The target is a zinc finger CGNR domain-containing protein from Clostridium, and the chain used here may be only one domain of it. The binder is a nanobody, a single antibody domain that reaches its target mainly through three loops, CDR1, CDR2 and CDR3. Residues in both chains are numbered sequentially along the sequences shown, not by an antibody scheme.

Target sequence: MDLICFDFINSKWYKEQDGIEPFTKQEWVNKFLITWNLATLPIAEQEDLNELINLRDLLVSIVEHIQERGSISREHIVELNNFMSKTPVYRKIQVYEKQLVLDYECSFYNWKHVINRILGSFAELICNHSIDNIKVCENSSCRFVFYDSSKNHSKRWCCDTCRNLIKVRNFRAKHKEKFK

Starting nanobody sequence: EVQLVESGGGLVQAGDSLRLSCTASGRTDSIAAAAWFRQAPGKEREFVSVIRLLFDRTDYADSVRGRFSISADSAKNTVYLQMNSLKPEDTAVYYCAVLVNARDGYLSRESTYDHWGQGTQVTVSS

In silico complex, binder last:
């Protein structure tokens, strides 16, 4: 399952040599916005950038709590609702793939619209899908959040690259232990 | 709109390799993901592989994992499917698909994709 909220959370773990925040990089922002069919925006000014970073930190903390406790805390729900109160939306019936969909639209075409899309994505996820399937990649060098759609809920890595890397590492560790 | 042209299909023997190409033209600047699906005779079309362009993340159906590799060359607007260790059960028409108007959803679901190629036949003899 591919979600804007996951791409947003995973921007925290996106690494470049300089360690610079991705939302301050126009090229990365353009790619993120284009990917999610959002209008091009200039780099967020400090107020909107702070809101983006604060929201990302909240969503990361919620995912960490789910990993540790298997639930979402009441305090996290209050914090999510506080963010959602800042980005009011109106309801709209849409036709998507010959099906009726209840959608939520924001009248803004700025960073508040982007925040609304991210919040809507995360709210839909935690309300209408199993939070037990929200997982963090077991490759400690990756840490990407993903949704495990596998039949046995047994997916441990976000992609095949991470899966293969960990399997090679574990094989080597087992062979080292055989030589006492 | 976006037009997709697959190429590289053909007749090969079991154990051989084959590389499929899918070239996009038209409004290609907002392609979020590209995928391969396949349809064997008398069967429903099934997911094979996908590449997400934001983080260059790939995923595969269990039946092809470890044998097939998807990649993209954005300068050429082309997506490739490298198929190694081919089996007779890989015989199908292979379809390229792209997601342009991204929404939250499942990339293994064929209804997710906005534009489709006409397909290219791959036949693997035993």
């Amino acid at each position: 399952m591919d979600l804007i909220c996951f791409d947003f959370i995973n921007s925290k773990w996106y690494k470049e040599q300089d360690g610079i925040e991705p939302f301050t990089k126009q090229e990365w922002v353009n790619k993120f916005l284009i990917t999610w069919n959002l209008a091009t925006l200039p780099i967020a000014e400090q107020e909107d950038l702070n809101e983006l970073i604060n929201l990302r930190d909240l969503l990361v903390s919620i995912v960490e709590h789910i990993q540790e406790r298997g639930s979402i805390s009441r305090e996290h729900i209050v914090e999510l609702n506080n963010f959602m109160s800042k980005t009011p939306v109106y309801r709209k019936i849409q036709v998507y793939e010959k099906q009726l969909v209840l959608d939520y639209e924001c009248s803004f075409y700025n960073w508040k619209h982007v925040i609304n899309r991210i919040l809507g994505s995360f709210a839909e996820l935690i309300c209408n899908h199993s939070i037990d399937n929200i997982k963090v990649c077991e490759n400690s060098s990756c840490r990407f959040v993903f949704y495990d759609s596998s039949k046995n809920h047994s997916k441990r890595w976000c992609c095949d690259t991470c899966r293969n890397l960990i399997k090679v590492r574990n094989f080597r560790a087992k062979h080292k232990e055989k030589f006492k | 709109e976006v037009q997709l042209v697959e190429s590289g299909g053909g007749l090969v023997q079991a154990g051989d390799s084959l590389r499929l190409s899918c070239t996009a033209s038209g409004r290609t600047d907002s392609i979020a993901a590209a995928a391969w699906f396949r349809q064997a005779p008398g069967k429903e079309r099934e997911f094979v592989s996908v590449i997400r362009l934001l983080f260059d993340r790939t995923d595969y159906a269990d039946s092809v994992r470890g044998r097939f590799s998807i990649s993209a060359d954005s300068a050429k607007n082309t997506v490739y499917l490298q198929m190694n260790s081919l089996k007779p059960e890989d015989t199908a028409v292979y379809y390229c698909a792209v997601l342009v108007n991204a929404r939250d959803g499942y990339l293994s679901r064929e209804s997710t994709y906005d534009h489709w190629g006409q397909g290219t036949q791959v036949t693997v003899s035993s």

The site on the target combines the start of the chain (Met1 to Asn10), a helical stretch from Trp28 to Trp36, strand residues Gln94, Tyr96 and Asp103, and a later region that includes Phe144, Lys155, Cys159 and Asp160. It is a mixed surface: aromatic and aliphatic side chains lie among several acidic ones, notably Asp2, Asp7, Asp103 and Asp160, with a few basic residues such as Lys31 and Lys155.

In the starting design, CDR2 of the nanobody covers the middle of this site. Its Arg52 forms salt bridges with target Asp2 and Asp7, its Leu54 and Phe55 sit against the helices, and its Asp59 pairs with target Lys155 while lying close to target Asp160. CDR3 meets the start of the target chain, largely through Asp104, Gly105, Tyr106 and Leu107. All structures and binding effects described here are calculated; none has been measured.

The first mutant carries Asp29 to Lys, in CDR1. Its predicted binding is about the same, and the running best remains the starting design. Asp29 only grazes target Ile34, and Lys29 does likewise. The edit reverses a charge, but at a place with so little contact that the small effect is unsurprising.

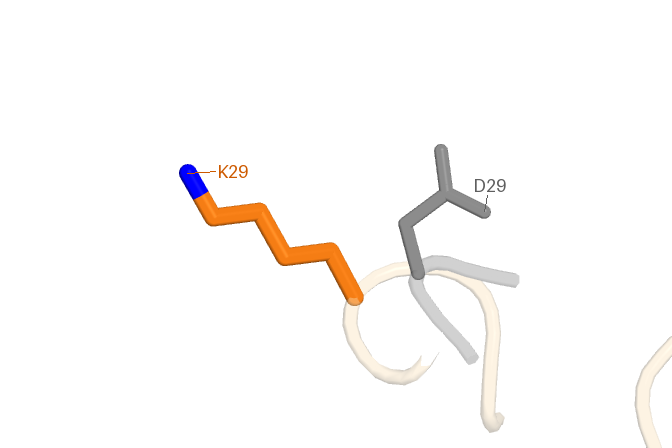
Asp29 to Lys in CDR1, with the old side chain in gray and the new one in orange; no target residue, which would be blue, is close enough to be drawn. These views use one predicted model apiece and draw its polar contacts as dashes; only those that persist from model to model count as bonds in the text.

The next mutant combines Leu54 to Ala in CDR2 with Tyr106 to Gln in CDR3. Predicted binding is far weaker, so neither edit is kept. Leu54 rests against target Asp7, Lys31 and Phe32, and Tyr106 against target Met1. The model does not place the mutant reliably, so its new contacts cannot be read. Both edits remove hydrophobic surface, which may contribute, but the pair does not show which matters more.

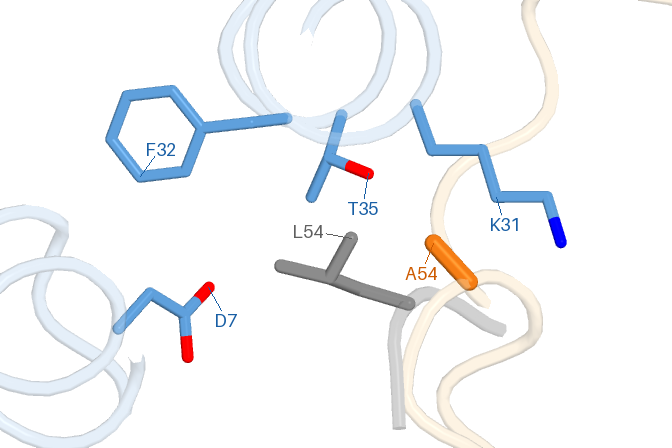
Leu54 to Ala in CDR2, near target residues Asp7, Lys31, Phe32 and Thr35.

Arg52 to Gly, also in CDR2, comes alone. The mutant is predicted to bind far more weakly, and Arg52 stays. This arginine holds salt bridges with target Asp2 and Asp7. Glycine has no side chain with which to replace them, and losing a positive charge opposite two acids is a likely reason for the fall. Here too the mutant's pose is too uncertain to describe.

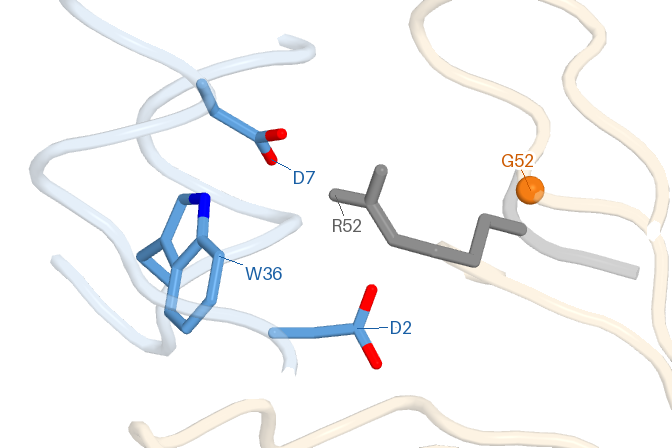
Arg52 to Gly in CDR2, near target residues Asp2, Asp7 and Trp36.

At the far end of CDR2, Asp59 becomes Asn. Predicted binding is far stronger, and this mutant becomes the running best. Asp59 has a salt bridge with target Lys155, but it also sits near the like charge of target Asp160. Asn59 gives up the salt bridge, touches target Cys159 and hydrogen-bonds to the backbone of Asp160. Removing a negative charge beside an acidic residue probably helps more than the lost salt bridge hurts.

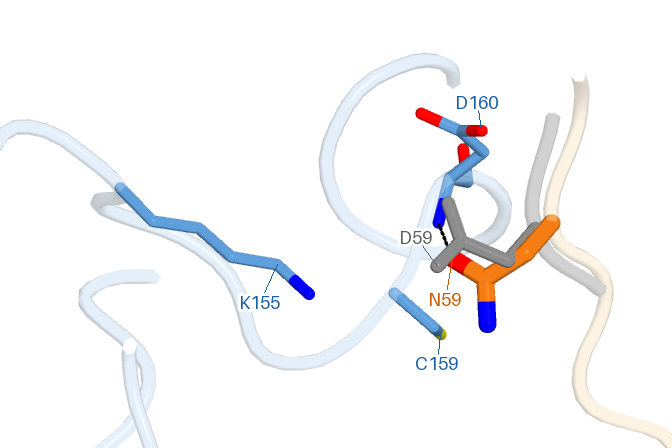
Asp59 to Asn in CDR2, near target residues Lys155, Cys159 and Asp160.

With Asn59 in place, the next edit is Asp104 to Tyr, in CDR3. Predicted binding is weaker, and Asp104 is retained. Asp104 touches target Leu3 and hydrogen-bonds to both the backbone of Ile4 and Ser121. Tyr104 has none of these contacts and meets target Met1 instead, while the binder's own Tyr106 loses its place against Met1. New hydrogen bonds from binder residues Asn101 and Ala102 to the target backbone do not appear to compensate for the lost polar contacts.

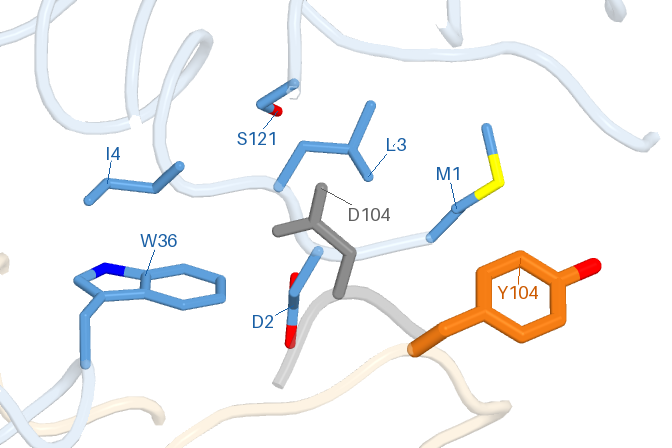
Asp104 to Tyr in CDR3, near target residues Met1, Asp2, Leu3, Ile4, Trp36 and Ser121.

Position 59 then changes again, with Asn59 to Met. The prediction is for weaker binding, so the running best keeps Asn59. Methionine loses both the contact with target Cys159 and the hydrogen bond to the backbone of Asp160, keeping only a marginal touch on Asp160. Its side chain is uncharged, like asparagine's, but cannot make the same polar contact, which plausibly accounts for the loss.

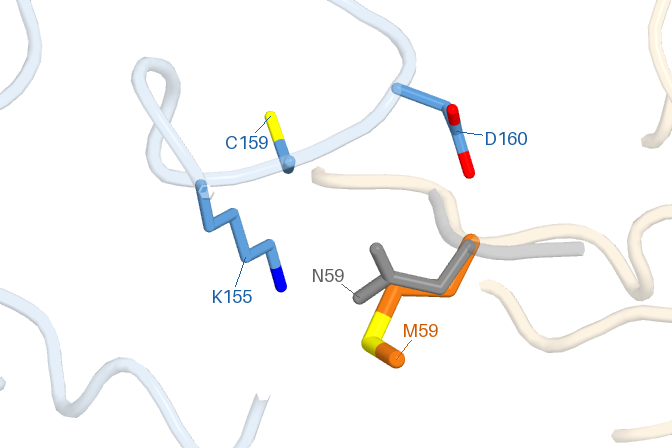
Asn59 to Met in CDR2, near target residues Lys155, Cys159 and Asp160.

Another mutant joins Ser30 to Glu in CDR1 with Asp104 to Gly in CDR3. It is predicted to bind more weakly, and both edits are dropped. Glu30 settles against target Ile34, which Ser30 hardly reaches. Gly104, however, lacks the contact with Leu3 and the hydrogen bonds to Ile4 and Ser121 that Asp104 provides. The loss of those polar contacts may outweigh the gain in CDR1, although the two effects are not separated.

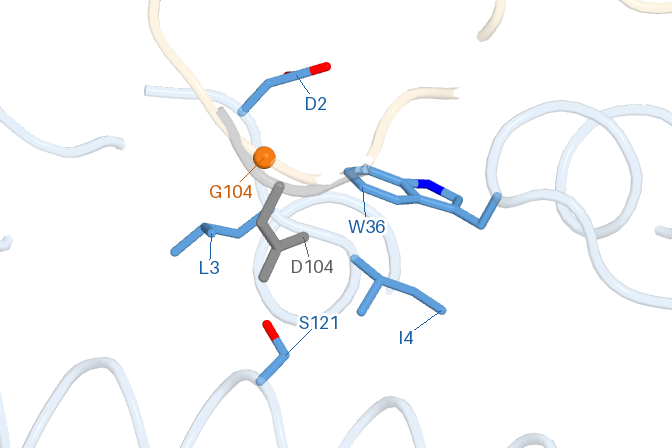
Asp104 to Gly in CDR3, near target residues Asp2, Leu3, Ile4, Trp36 and Ser121.

CDR1 changes again with Asp29 to Val. Predicted binding is weaker, and Asp29 stays. The aspartate's slight touch on target Ile34 disappears, and Val29 has no steady contact with the target. So small a change in contact does not really explain the result. Valine is nonpolar, whereas aspartate and the tolerated lysine are both charged, so this edge position may simply favor a polar side chain.

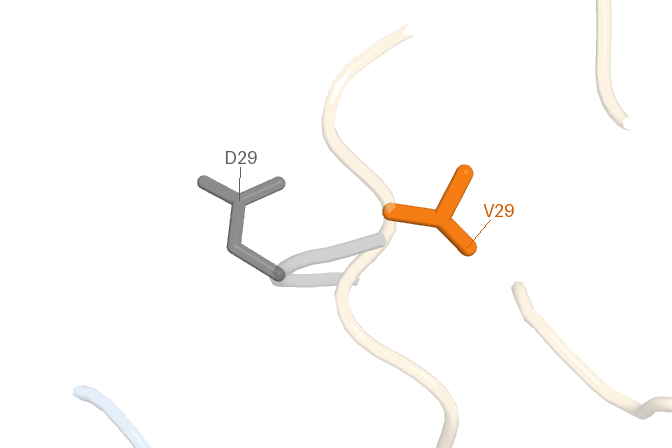
Asp29 to Val in CDR1, with no target residue close enough to be drawn.

Ala102 to Phe enlarges a small CDR3 side chain. Predicted binding is essentially unchanged, and the running best keeps alanine. Ala102 lies against target Trp36. Phe102 keeps that contact, reaches Asp2 and Thr35 as well, and gains a backbone hydrogen bond with Thr35. The larger aromatic surface fits here, yet the added contacts bring no clear predicted benefit.

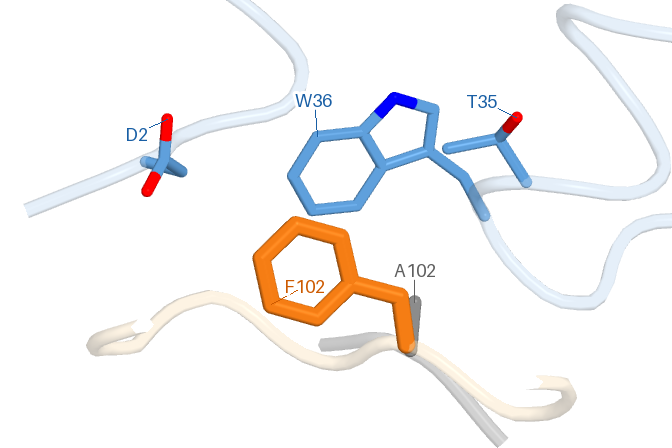
Ala102 to Phe in CDR3, near target residues Asp2, Thr35 and Trp36.

Two loops change together in the mutant with Asp56 to Ser in CDR2 and Arg103 to Phe in CDR3. Predicted binding falls a long way, and neither edit is carried forward. Residue 56 has only a slight touch on target Thr161 before and after. Arg103 lies against target Tyr96, while Phe103 loses that contact and only brushes Asp2 and Trp36. The binder's Leu53 also loses a backbone hydrogen bond to target Lys31. The contacts point toward position 103, but the pairing leaves this unproven.

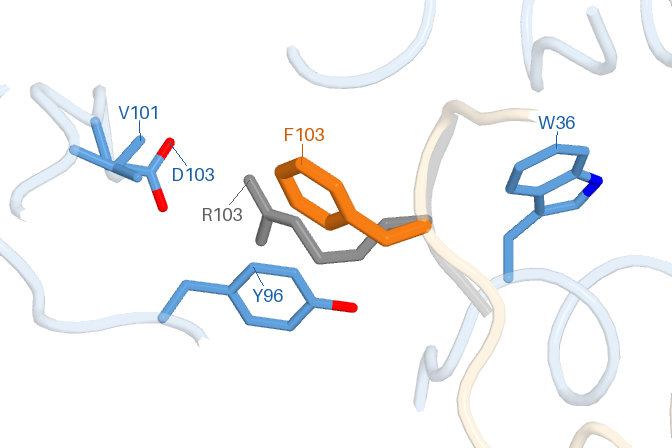
Arg103 to Phe in CDR3, near target residues Trp36, Tyr96, Val101 and Asp103.

The following mutant has Phe55 to Trp in CDR2 and Thr112 to Val in CDR3. Predicted binding is stronger, so both edits enter the running best. Trp55 keeps the contacts with target Asp7, Asn10 and Phe144 but loses those with Tyr14 and Trp28. Val112 comes slightly into reach of Tyr96 and Glu97, where Thr112 has no steady contact. Elsewhere, binder residues Tyr106 and Ser111 gain hydrogen bonds to target Ser149 and Glu97. These new polar contacts may help, but the improvement cannot be assigned to either edit.

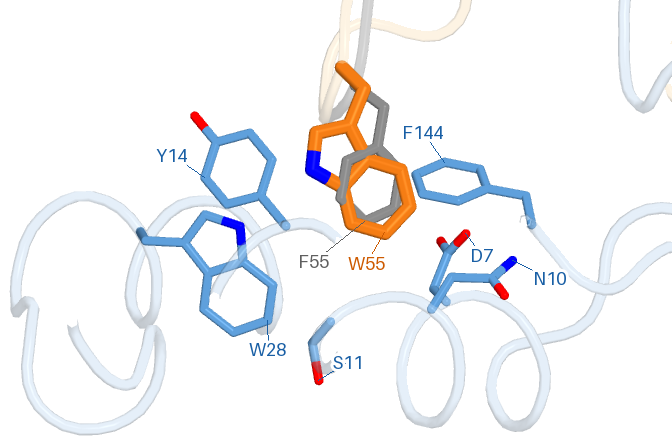
Phe55 to Trp in CDR2, near target residues Asp7, Asn10, Ser11, Tyr14, Trp28 and Phe144.

Gly105 to Ile places a bulky side chain in CDR3. The mutant is predicted to bind far more weakly, and glycine is kept. The backbone hydrogen bonding between residue 105 and target Asp2 survives, so its loss is not the cause. Instead, neighboring contacts disappear: Asn101 with target Asn37, Arg103 with Asp103, and Ser111 with Glu97. The extra bulk probably disturbs the loop around it.

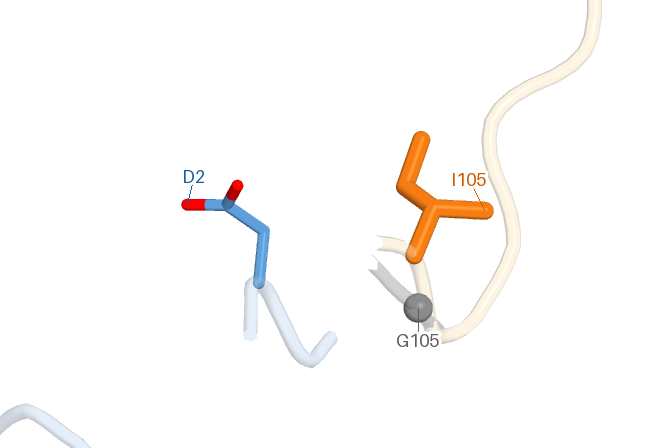
Gly105 to Ile in CDR3, near target residue Asp2.

Two arginines are replaced at once by Arg52 to Asn and Arg103 to Met. Predicted binding is much weaker, and both arginines remain. In the running best, Arg52 pairs with target Asp2 and Asp7, and Arg103 pairs with target Asp103 while lying against Tyr96. The mutant has no dependable modelled pose. Neither replacement carries a positive charge to answer these acids, a likely shared weakness, though the separate contributions are unknown.

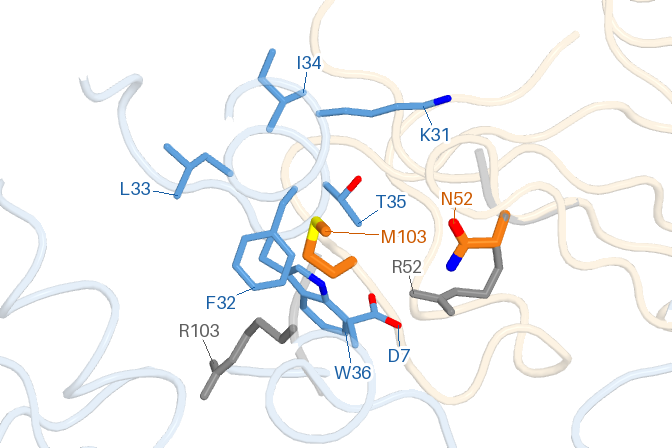
Arg52 to Asn and Arg103 to Met, laid onto the earlier design's pose, near target residues Asp7, Lys31, Phe32, Leu33, Ile34, Thr35 and Trp36.

Arg103 to Gly then changes that CDR3 position alone. Predicted binding is again far weaker, and Arg103 stays. Glycine loses the salt bridge with target Asp103 and the contact with Tyr96. The neighboring Asp104 also loses its hydrogen bonds to Ile4 and Ser121. Trp55 gains contacts with Ser11 and Trp28 and a hydrogen bond to Asp7, but these do not rescue the mutant. The missing positive charge is a probable part of the reason.

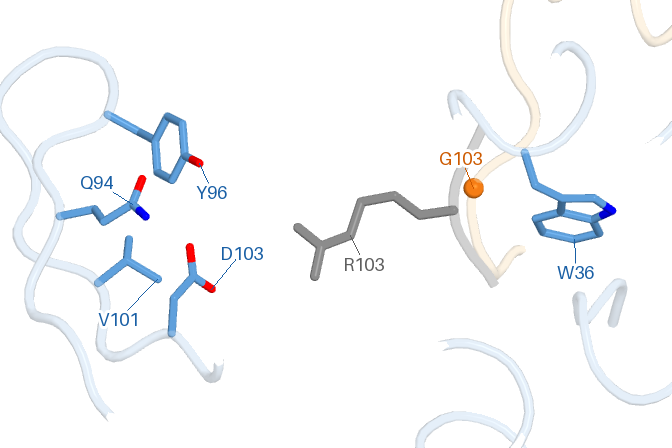
Arg103 to Gly in CDR3, near target residues Trp36, Gln94, Tyr96, Val101 and Asp103.

Asp104 to Glu keeps the negative charge but lengthens the side chain. Predicted binding is weaker, and aspartate remains. Glu104 preserves the contact with target Leu3 and the hydrogen bonds to Ile4 and Ser121, and adds a contact with Trp36. Meanwhile, Arg103 loses both Tyr96 and Asp103, and Asn101 loses Asn37. The longer acid may fit its own contacts only at its neighbors' expense.

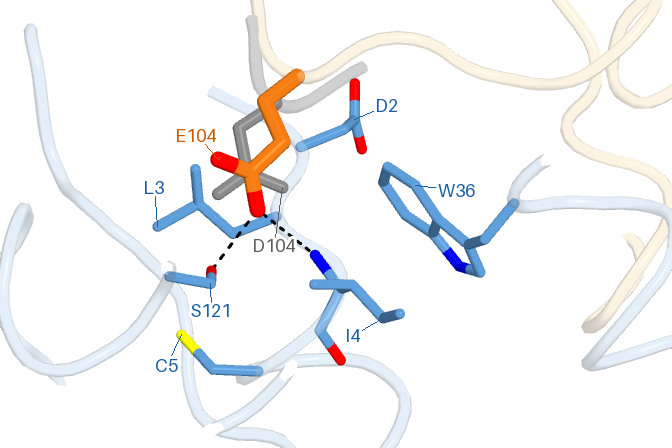
Asp104 to Glu in CDR3, near target residues Asp2, Leu3, Ile4, Cys5, Trp36 and Ser121.

A further double mutant brings Leu54 to Lys in CDR2 together with Asp104 to Tyr in CDR3. Its predicted binding is far weaker, and the running best is unchanged. Leu54 touches target Asp7, Lys31 and Phe32, and the new lysine would bring a positive charge near Lys31. Tyr104 is already predicted to be unfavorable in an earlier background. With no reliable pose for the mutant, the contacts cannot divide the loss between the two edits.

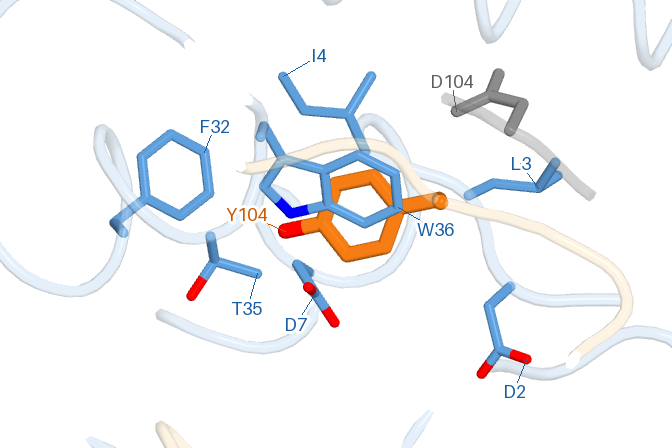
Asp104 to Tyr in CDR3, laid onto the earlier design's pose, near target residues Asp2, Leu3, Ile4, Asp7, Phe32, Thr35 and Trp36.

Leu107 to Phe is another CDR3 edit. Predicted binding is stronger, and the mutant becomes the running best. Leu107 touches target Asp2. Phe107 keeps that contact, adds one with Trp36, and makes a hydrogen bond to Asp2 through its own backbone. Trp55 also gains contacts with Ser11 and Trp28 and a hydrogen bond to Asp7, while Asn101 loses its hydrogen bond to Asn37. The larger aromatic side chain beside Trp36 is a plausible source of the improvement.

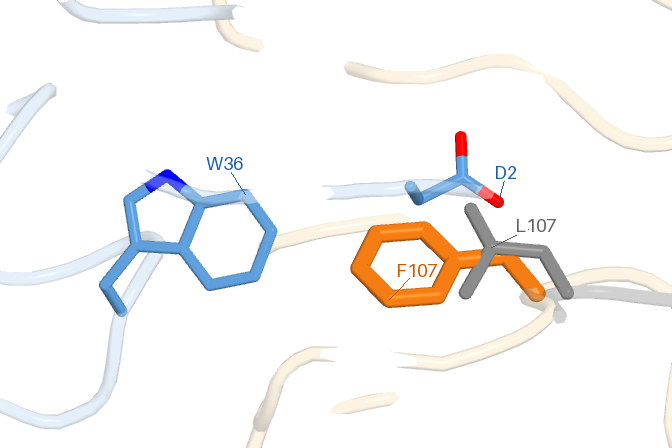
Leu107 to Phe in CDR3, near target residues Asp2 and Trp36.

In the next mutant Tyr106 becomes Glu, also in CDR3. Predicted binding is about the same, so tyrosine stays. Tyr106 touches target Met1 and hydrogen-bonds to Ser149. Glu106 still touches Met1 and hydrogen-bonds to its backbone, but loses Ser149 and lies near the like charge of Asp2. The new polar contact and the unfavorable charge may roughly offset each other.

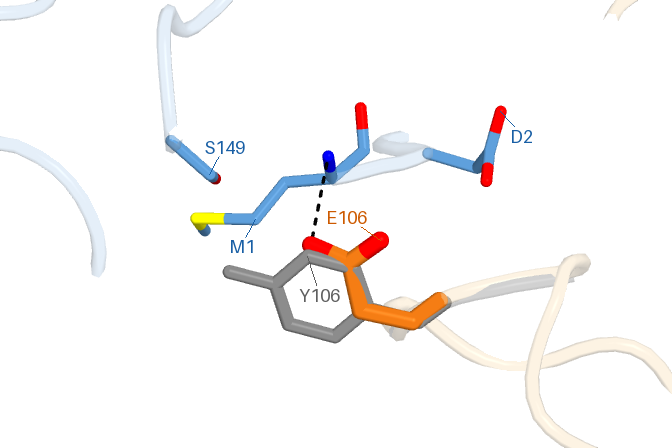
Tyr106 to Glu in CDR3, near target residues Met1, Asp2 and Ser149.

The overall best is therefore the mutant that added Phe107. It differs from the starting design by Asp59 to Asn, Phe55 to Trp, Thr112 to Val and Leu107 to Phe, and its predicted binding is far stronger than the start's.

Final nanobody sequence: EVQLVESGGGLVQAGDSLRLSCTASGRTDSIAAAAWFRQAPGKEREFVSVIRLLWDRTNYADSVRGRFSISADSAKNTVYLQMNSLKPEDTAVYYCAVLVNARDGYFSRESVYDHWGQGTQVTVSS

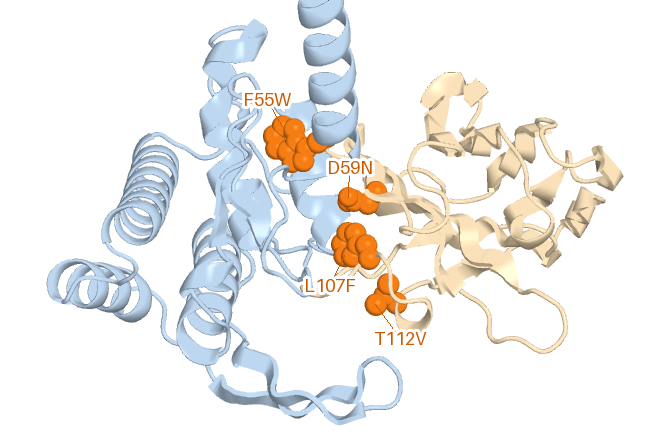
The whole final complex, with the target in pale blue, the nanobody in pale orange, and the side chains that differ from the start shown as orange spheres.

Taken together, the predictions favor a binder that answers the target's acidic residues with well-placed positive charge. Arg52 faces Asp2 and Asp7, and Arg103 faces Asp103 beside Tyr96; replacing either with glycine alone is predicted to be very costly. Near Asp160, position 59 favors a neutral, polar asparagine over both aspartate and methionine.

Asp104 is the useful acid in CDR3. Tyrosine and even glutamate are predicted to be weaker there, and glycine also fares worse, though only in a paired test. Gly105 should stay small, judging by the isoleucine mutant. Position 107 favors phenylalanine over leucine, close to Trp36, whereas a larger side chain at 102 gives no clear gain.

Other lessons are less certain. Leu54 appears worth keeping for its contacts with Asp7, Lys31 and Phe32, but it is changed only alongside other edits. Trp55 and Val112 are favored as a pair, not individually. Position 106 accepts tyrosine or glutamate about equally, and position 29 tolerates lysine better than valine. The main things to avoid are losing the arginines at 52 and 103, placing a negative charge beside Asp160, and adding bulk at 105.